# Editing a minibinder against a DOMON-like domain-containing protein

The target is a DOMON-like domain-containing protein from a Gammaproteobacteria bacterium.

Target sequence: MSTKRTSVDLVAHPTCGDLEAAGAVSVQVTATTQAVNFIYDLRSGVPIKSPGLCGEQTGRFNELWFRTCCELFIRDPLHPGPYLEFNFSPAGDWASYAFDHTLRGMRSHRWPGAVQAPKISQMASDSSRHRLVVEVSIPRVAIAACTQWYPTVVLETMAGVSLWAIWHPIDRPHFHHPDNFLRALEIP

Starting binder sequence: MRKFKLLSIEKLEDDDGEPYYKVIFFFGNDENDPDDIYTASWESDDEAEVLNSLKGFVRKLRMAED

All structures here are predicted, and every binding outcome is computed from them rather than measured.

## Ala40 to Thr, Ala64 to His, Asp66 to Lys

Let's talk about threonine in place of Ala40, histidine in place of Ala64 and lysine in place of Asp66. Together they hurt predicted binding. Thr40 still rests on target Met106 and His64 reaches more of the target's His174 loop, but Lys66 loses aspartate's salt bridge to target Arg172. The pose also shifts, costing binder Tyr38 its hydrogen bond to target Arg104, so no single edit can be blamed.

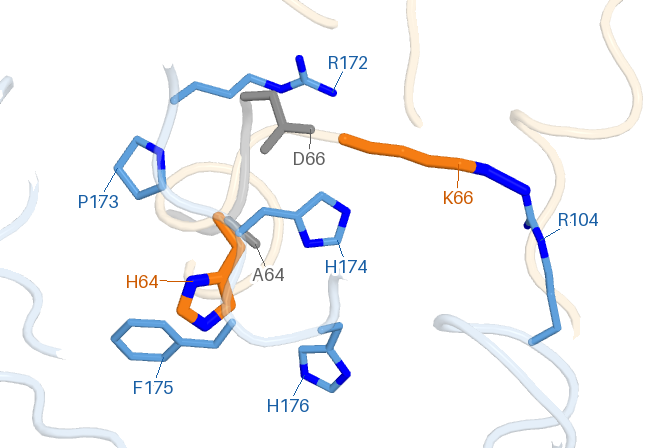
Binder His64 and Lys66 near target Arg172 to His176, with the old binder laid onto the new pose, old side chains gray, new ones orange and target residues blue. These views use one predicted model apiece and draw its polar contacts as dashes; only those that persist from model to model count as bonds in the text.

## Asp16 to Glu, Ser41 to Lys, Asn52 to Lys

With glutamate in place of Asp16 and lysines in place of Ser41 and Asn52, the predicted interaction suffers badly. No reliable pose emerges. Ser41, in the binder's third strand, pairs its backbone with target Met106 and Ser108; a lysine there might repel target Arg107, though this variant cannot isolate that.

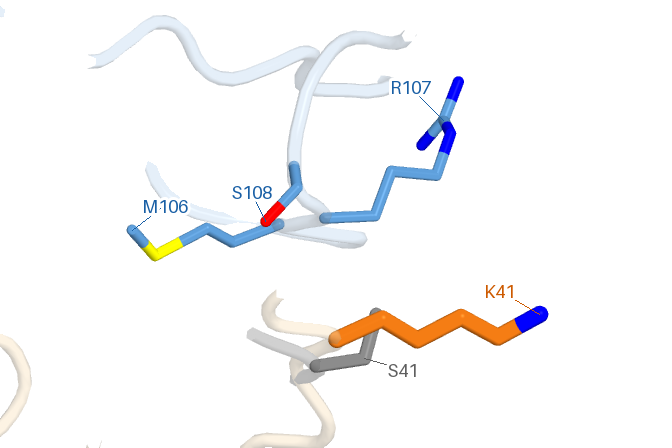
Lysine in place of binder Ser41, with target Met106, Arg107 and Ser108.

## Lys60 to Phe

With phenylalanine in place of Lys60, in the binder's helix, the modelled complex seems more loosely bound. The ring meets target Leu103 and His176, but two salt bridges disappear: Lys60 to target Glu85, and binder Asp66 to target Arg172.

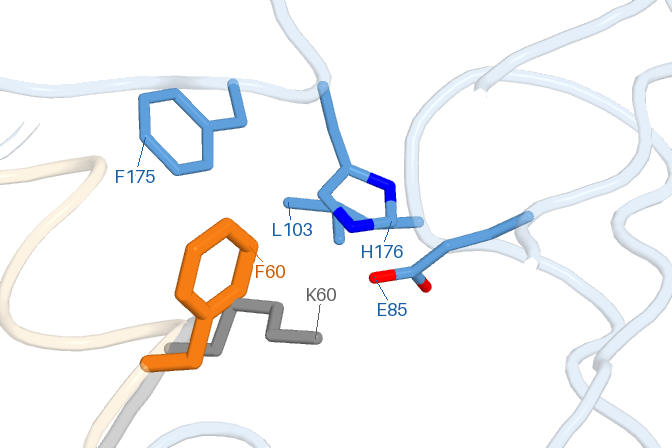
Phenylalanine in place of binder Lys60, with target Glu85, Leu103 and His176.

## Leu61 to Arg

Should the binder carry arginine in place of Leu61, its predicted affinity falls sharply. This helix leucine lies against target Leu103, and a long, charged side chain probably fits that greasy contact poorly. The model finds no convincing placement.

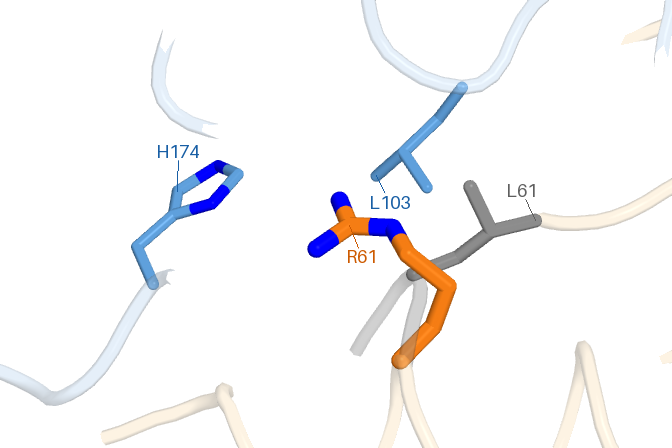
Arginine in place of binder Leu61, with target Leu103 and His174.

## Glu43 to Leu

Bearing leucine in place of Glu43, the binder is predicted to bind more strongly. This third-strand position gives up its salt bridge to target Arg110 but keeps its backbone hydrogen bond to target Ser108, and the leucine nestles against both residues. Binder Asp14 also closes against Arg110. Nonpolar contact along the arginine's stem apparently outweighs the lost charge pair. This variant becomes the baseline.

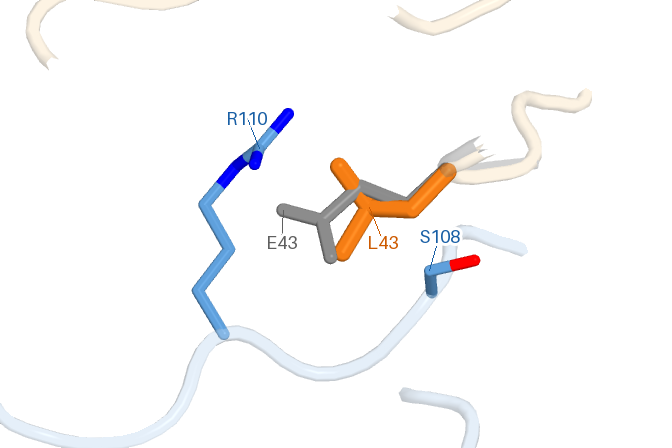
Leucine in place of binder Glu43, with target Ser108 and Arg110.

## Phe57 to Ala, Glu65 to Leu, Asp66 to Gly

Take alanine in place of Phe57, leucine in place of Glu65 and glycine in place of Asp66. The combination hurts predicted binding. Alanine cannot cover target Phe99, Leu103 and Met106 as the ring does, and the other two positions lose their bonds to target Arg172. Either loss could matter.

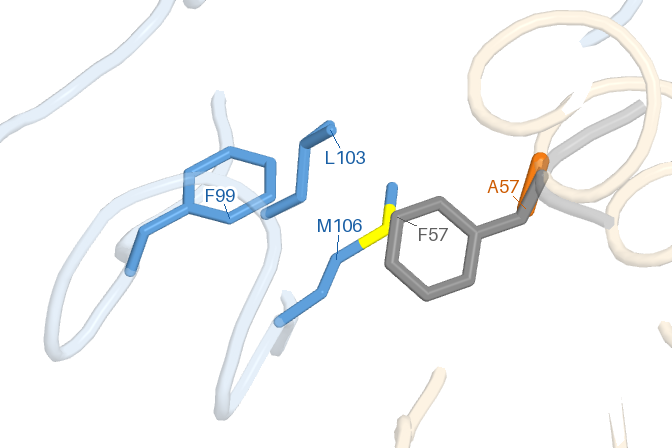
Alanine in place of binder Phe57, with target Phe99, Leu103 and Met106.

## Gly56 to Ala

With alanine in place of Gly56, the computed interaction is essentially unaffected. This helix glycine only grazes target Asn62, and alanine makes no lasting contact. The baseline stays.

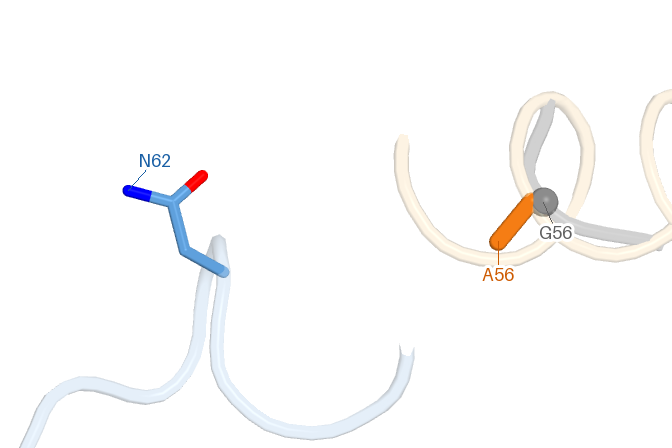
Alanine in place of binder Gly56, with target Asn62.

## Ala64 to Leu

With leucine in place of Ala64, the modelled complex seems looser. Leucine keeps target His174 and adds Leu103, but the backbone hydrogen bonds from binder positions 64 and 65 to target Arg172 vanish. Extra bulk may displace the end of the helix, which would also fit the earlier histidine variant.

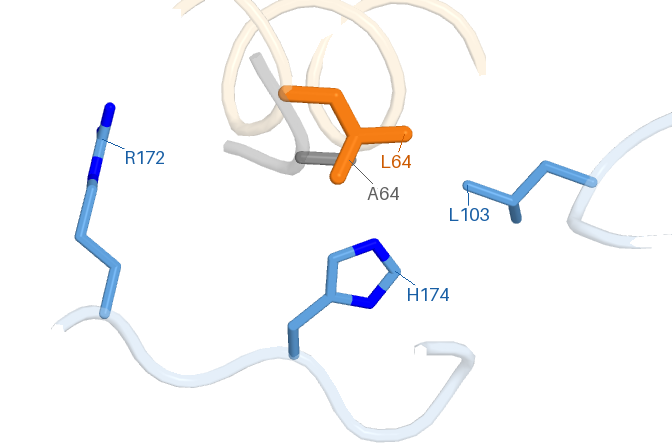
Leucine in place of binder Ala64, with target Leu103, Arg172 and His174.

## Ile37 to Tyr, Leu43 to Val, Asn52 to Asp

Should the binder carry tyrosine in place of Ile37, valine in place of Leu43 and aspartate in place of Asn52, its expected affinity drops steeply. Shorter valine might cover target Ser108 and Arg110 less well, but without a trustworthy pose the contacts cannot explain the result.

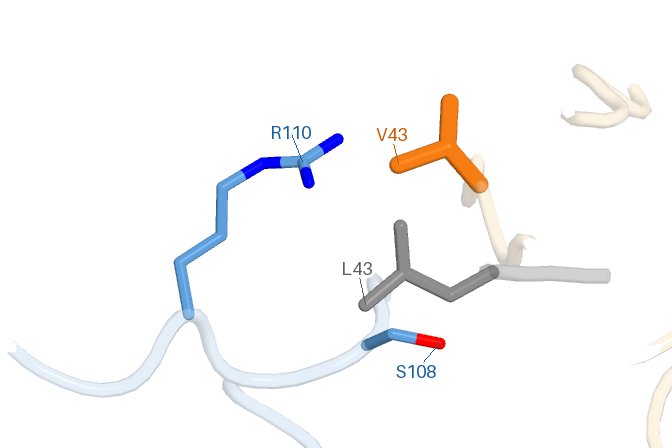
Valine in place of binder Leu43, laid onto the baseline pose, with target Ser108 and Arg110.

## Glu49 to Lys, Ser53 to Thr, Arg59 to His

Bearing lysine in place of Glu49, threonine in place of Ser53 and histidine in place of Arg59, the binder is predicted to bind less strongly. Lys49 and Thr53 merely brush the target, while His59 keeps arginine's contact with target Trp65. The cost may be indirect, since binder Leu43 loses target Arg110 and binder Lys60 loses target Leu103.

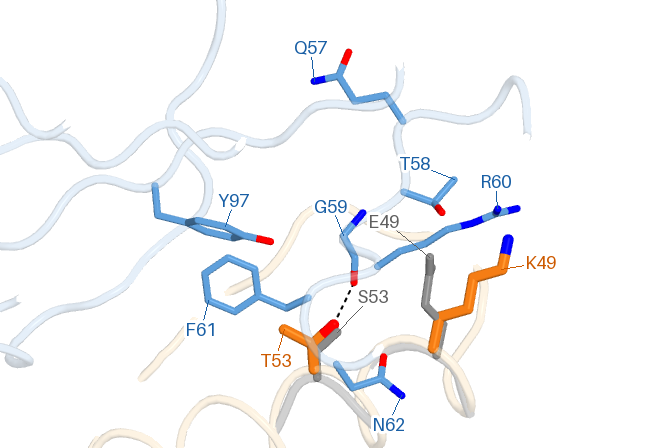
Binder Lys49 and Thr53, with target Gln57 to Asn62 and Tyr97.

## Lys60 to Glu

Consider glutamate in place of Lys60. It helps predicted binding. Glutamate retains the baseline's contacts with target Leu103 and His176 while giving up the salt bridge to target Glu85. That bridge is evidently dispensable, so its loss alone probably does not explain the phenylalanine result. The contacts offer no clear reason for the gain. This variant becomes the baseline.

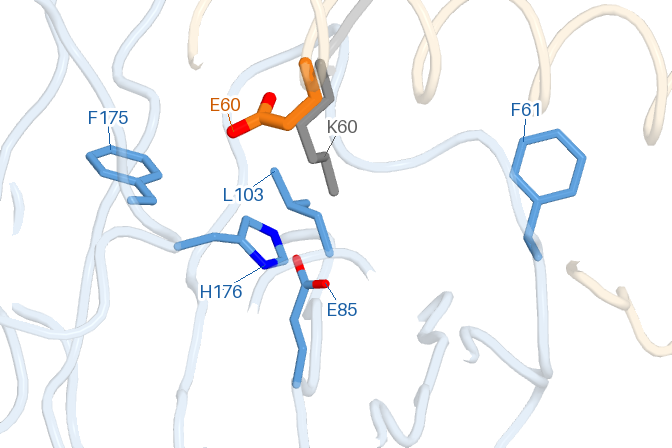
Glutamate in place of binder Lys60, with target Glu85, Leu103 and His176.

## Asp35 to Glu

With glutamate in place of Asp35, the predicted interaction suffers. Both versions of this binder loop make the same backbone hydrogen bond to target Arg104, leaving the decline unexplained.

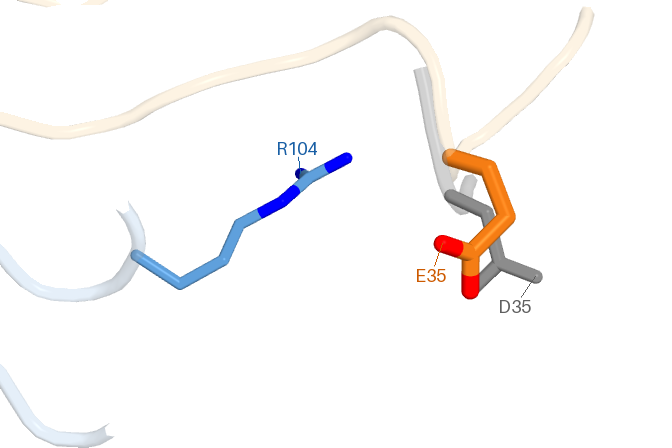
Glutamate in place of binder Asp35, with target Arg104.

## Leu61 to Phe

With phenylalanine in place of Leu61, the modelled complex seems far more loosely bound. As with arginine, no dependable pose forms. Hydrophobicity alone is not enough: the space beside target Leu103 probably demands leucine's size and shape.

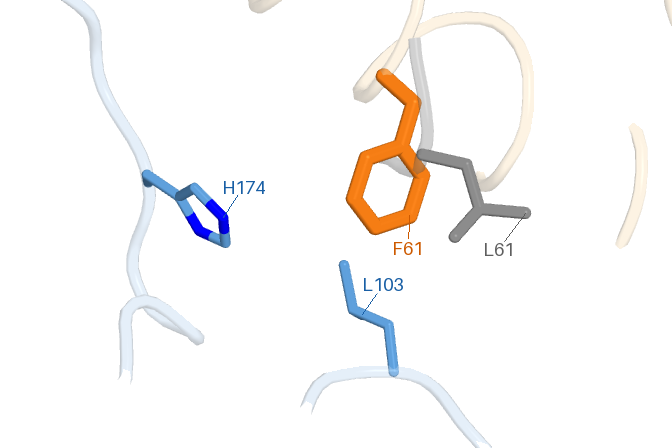
Phenylalanine in place of binder Leu61, laid onto the baseline pose, with target Leu103 and His174.

## Ser53 to Leu

Should the binder carry leucine in place of Ser53, its predicted affinity falls. In the current baseline, this helix serine hydrogen-bonds to the backbone of target Asn62. Leucine has no hydroxyl to offer and only skims target Tyr97.

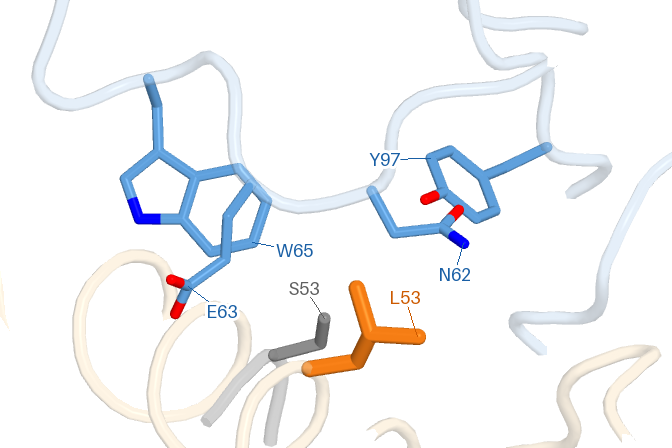
Leucine in place of binder Ser53, with target Asn62 and Tyr97.

## Glu49 to Leu

Bearing leucine in place of Glu49, the binder is predicted to bind far less strongly. Although it made no lasting contact earlier, this helix glutamate now lies along target Phe61, Asn62 and Glu63 and hydrogen-bonds to the Asn62 backbone. Leucine keeps none of this, suggesting that the loop prefers a polar partner.

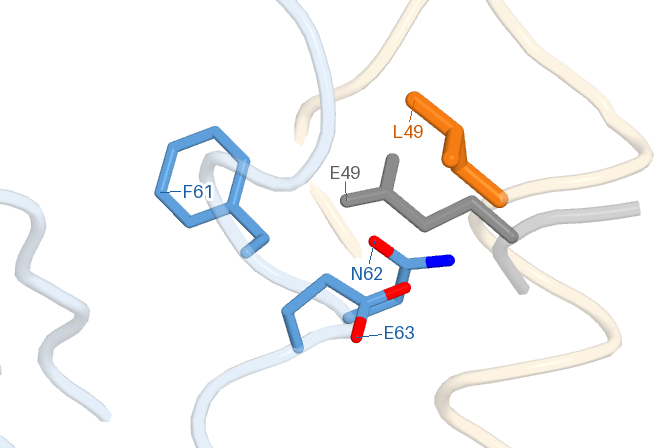
Leucine in place of binder Glu49, with target Phe61, Asn62 and Glu63.

## Phe4 to Tyr, Ser41 to Glu, Glu65 to Tyr

Let's talk about tyrosine in place of Phe4, glutamate in place of Ser41 and tyrosine in place of Glu65. Together they help predicted binding. Tyr4 makes no lasting target contact. Glu41 preserves the backbone pairing and adds contact with target Arg107, whose charge may suit it. Tyr65 trades a backbone bond to target Arg172 for contact with target Leu103, and binder Ile37 gains a backbone bond to target Arg104. The credit cannot be divided, and all three edits enter the baseline.

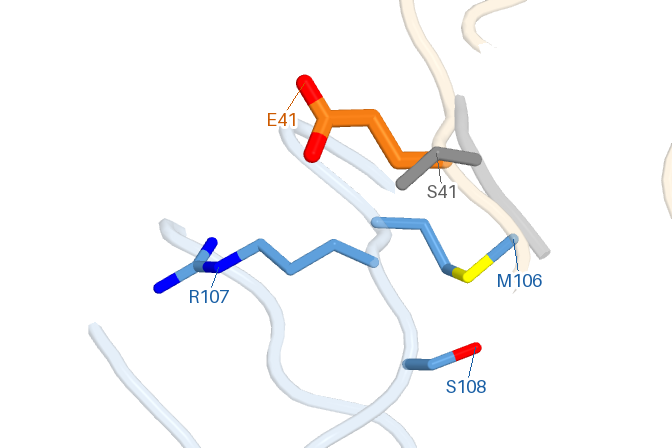
Glutamate in place of binder Ser41, with target Met106, Arg107 and Ser108.

## Tyr38 to His

With histidine in place of Tyr38, the computed interaction suffers. The smaller ring on the binder's third strand still touches target Arg104 but loses the hydrogen bond, perhaps for lack of reach. Binder Ile37's backbone bond to that arginine goes too.

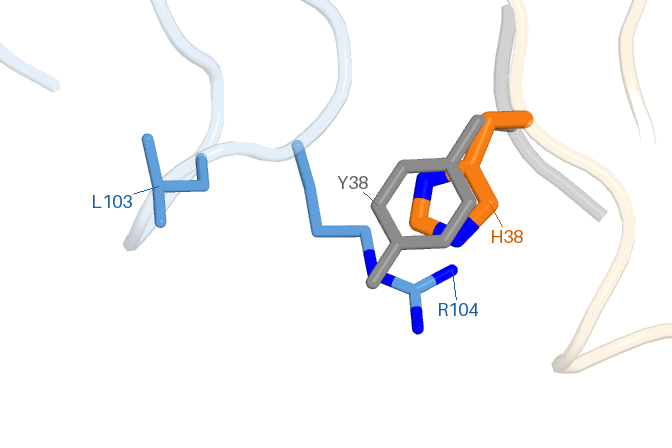
Histidine in place of binder Tyr38, with target Leu103 and Arg104.

## What this target wants from a binder

The best design carries Tyr4, Glu41, Leu43, Glu60 and Tyr65. It is predicted to bind far better than the start, with a confidently modelled interface.

Final binder sequence: MRKYKLLSIEKLEDDDGEPYYKVIFFFGNDENDPDDIYTAEWLSDDEAEVLNSLKGFVRELRMAYD

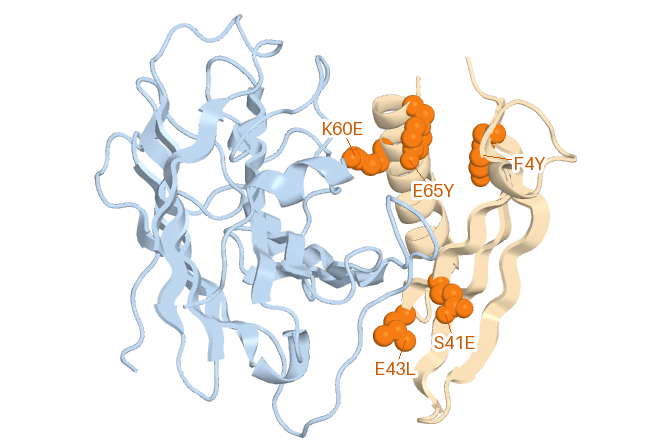
The final complex, with the target pale blue, the binder pale orange and side chains that differ from the start as orange spheres.

The predictions favor a binder strand that pairs with the target's backbone at Met106 and Ser108, through binder positions 41 and 43. Along that strand they favor Tyr38 for hydrogen bonding to target Arg104, and nonpolar Leu43 against target Arg110, which binder Asp14 holds in a salt bridge. Glu41 beside target Arg107 looks suitable, though it is tested only alongside other edits.

On the binder's helix, they favor hydrophobic cover for target Phe99, Leu103 and Met106, supplied by Phe57 and Leu61, with Tyr65 joining at Leu103. They prefer glutamate at binder position 60, by target His176, and a small residue at 64, where the backbone bonds to target Arg172. Polar Glu49 and Ser53 are worth keeping, although their contacts with the target's Asn62 loop do not appear in every model.

They disfavor larger side chains at binder positions 61 and 64, phenylalanine at 60, leucine at 49 or 53, histidine at 38, and even the modest lengthening of Asp35 to glutamate.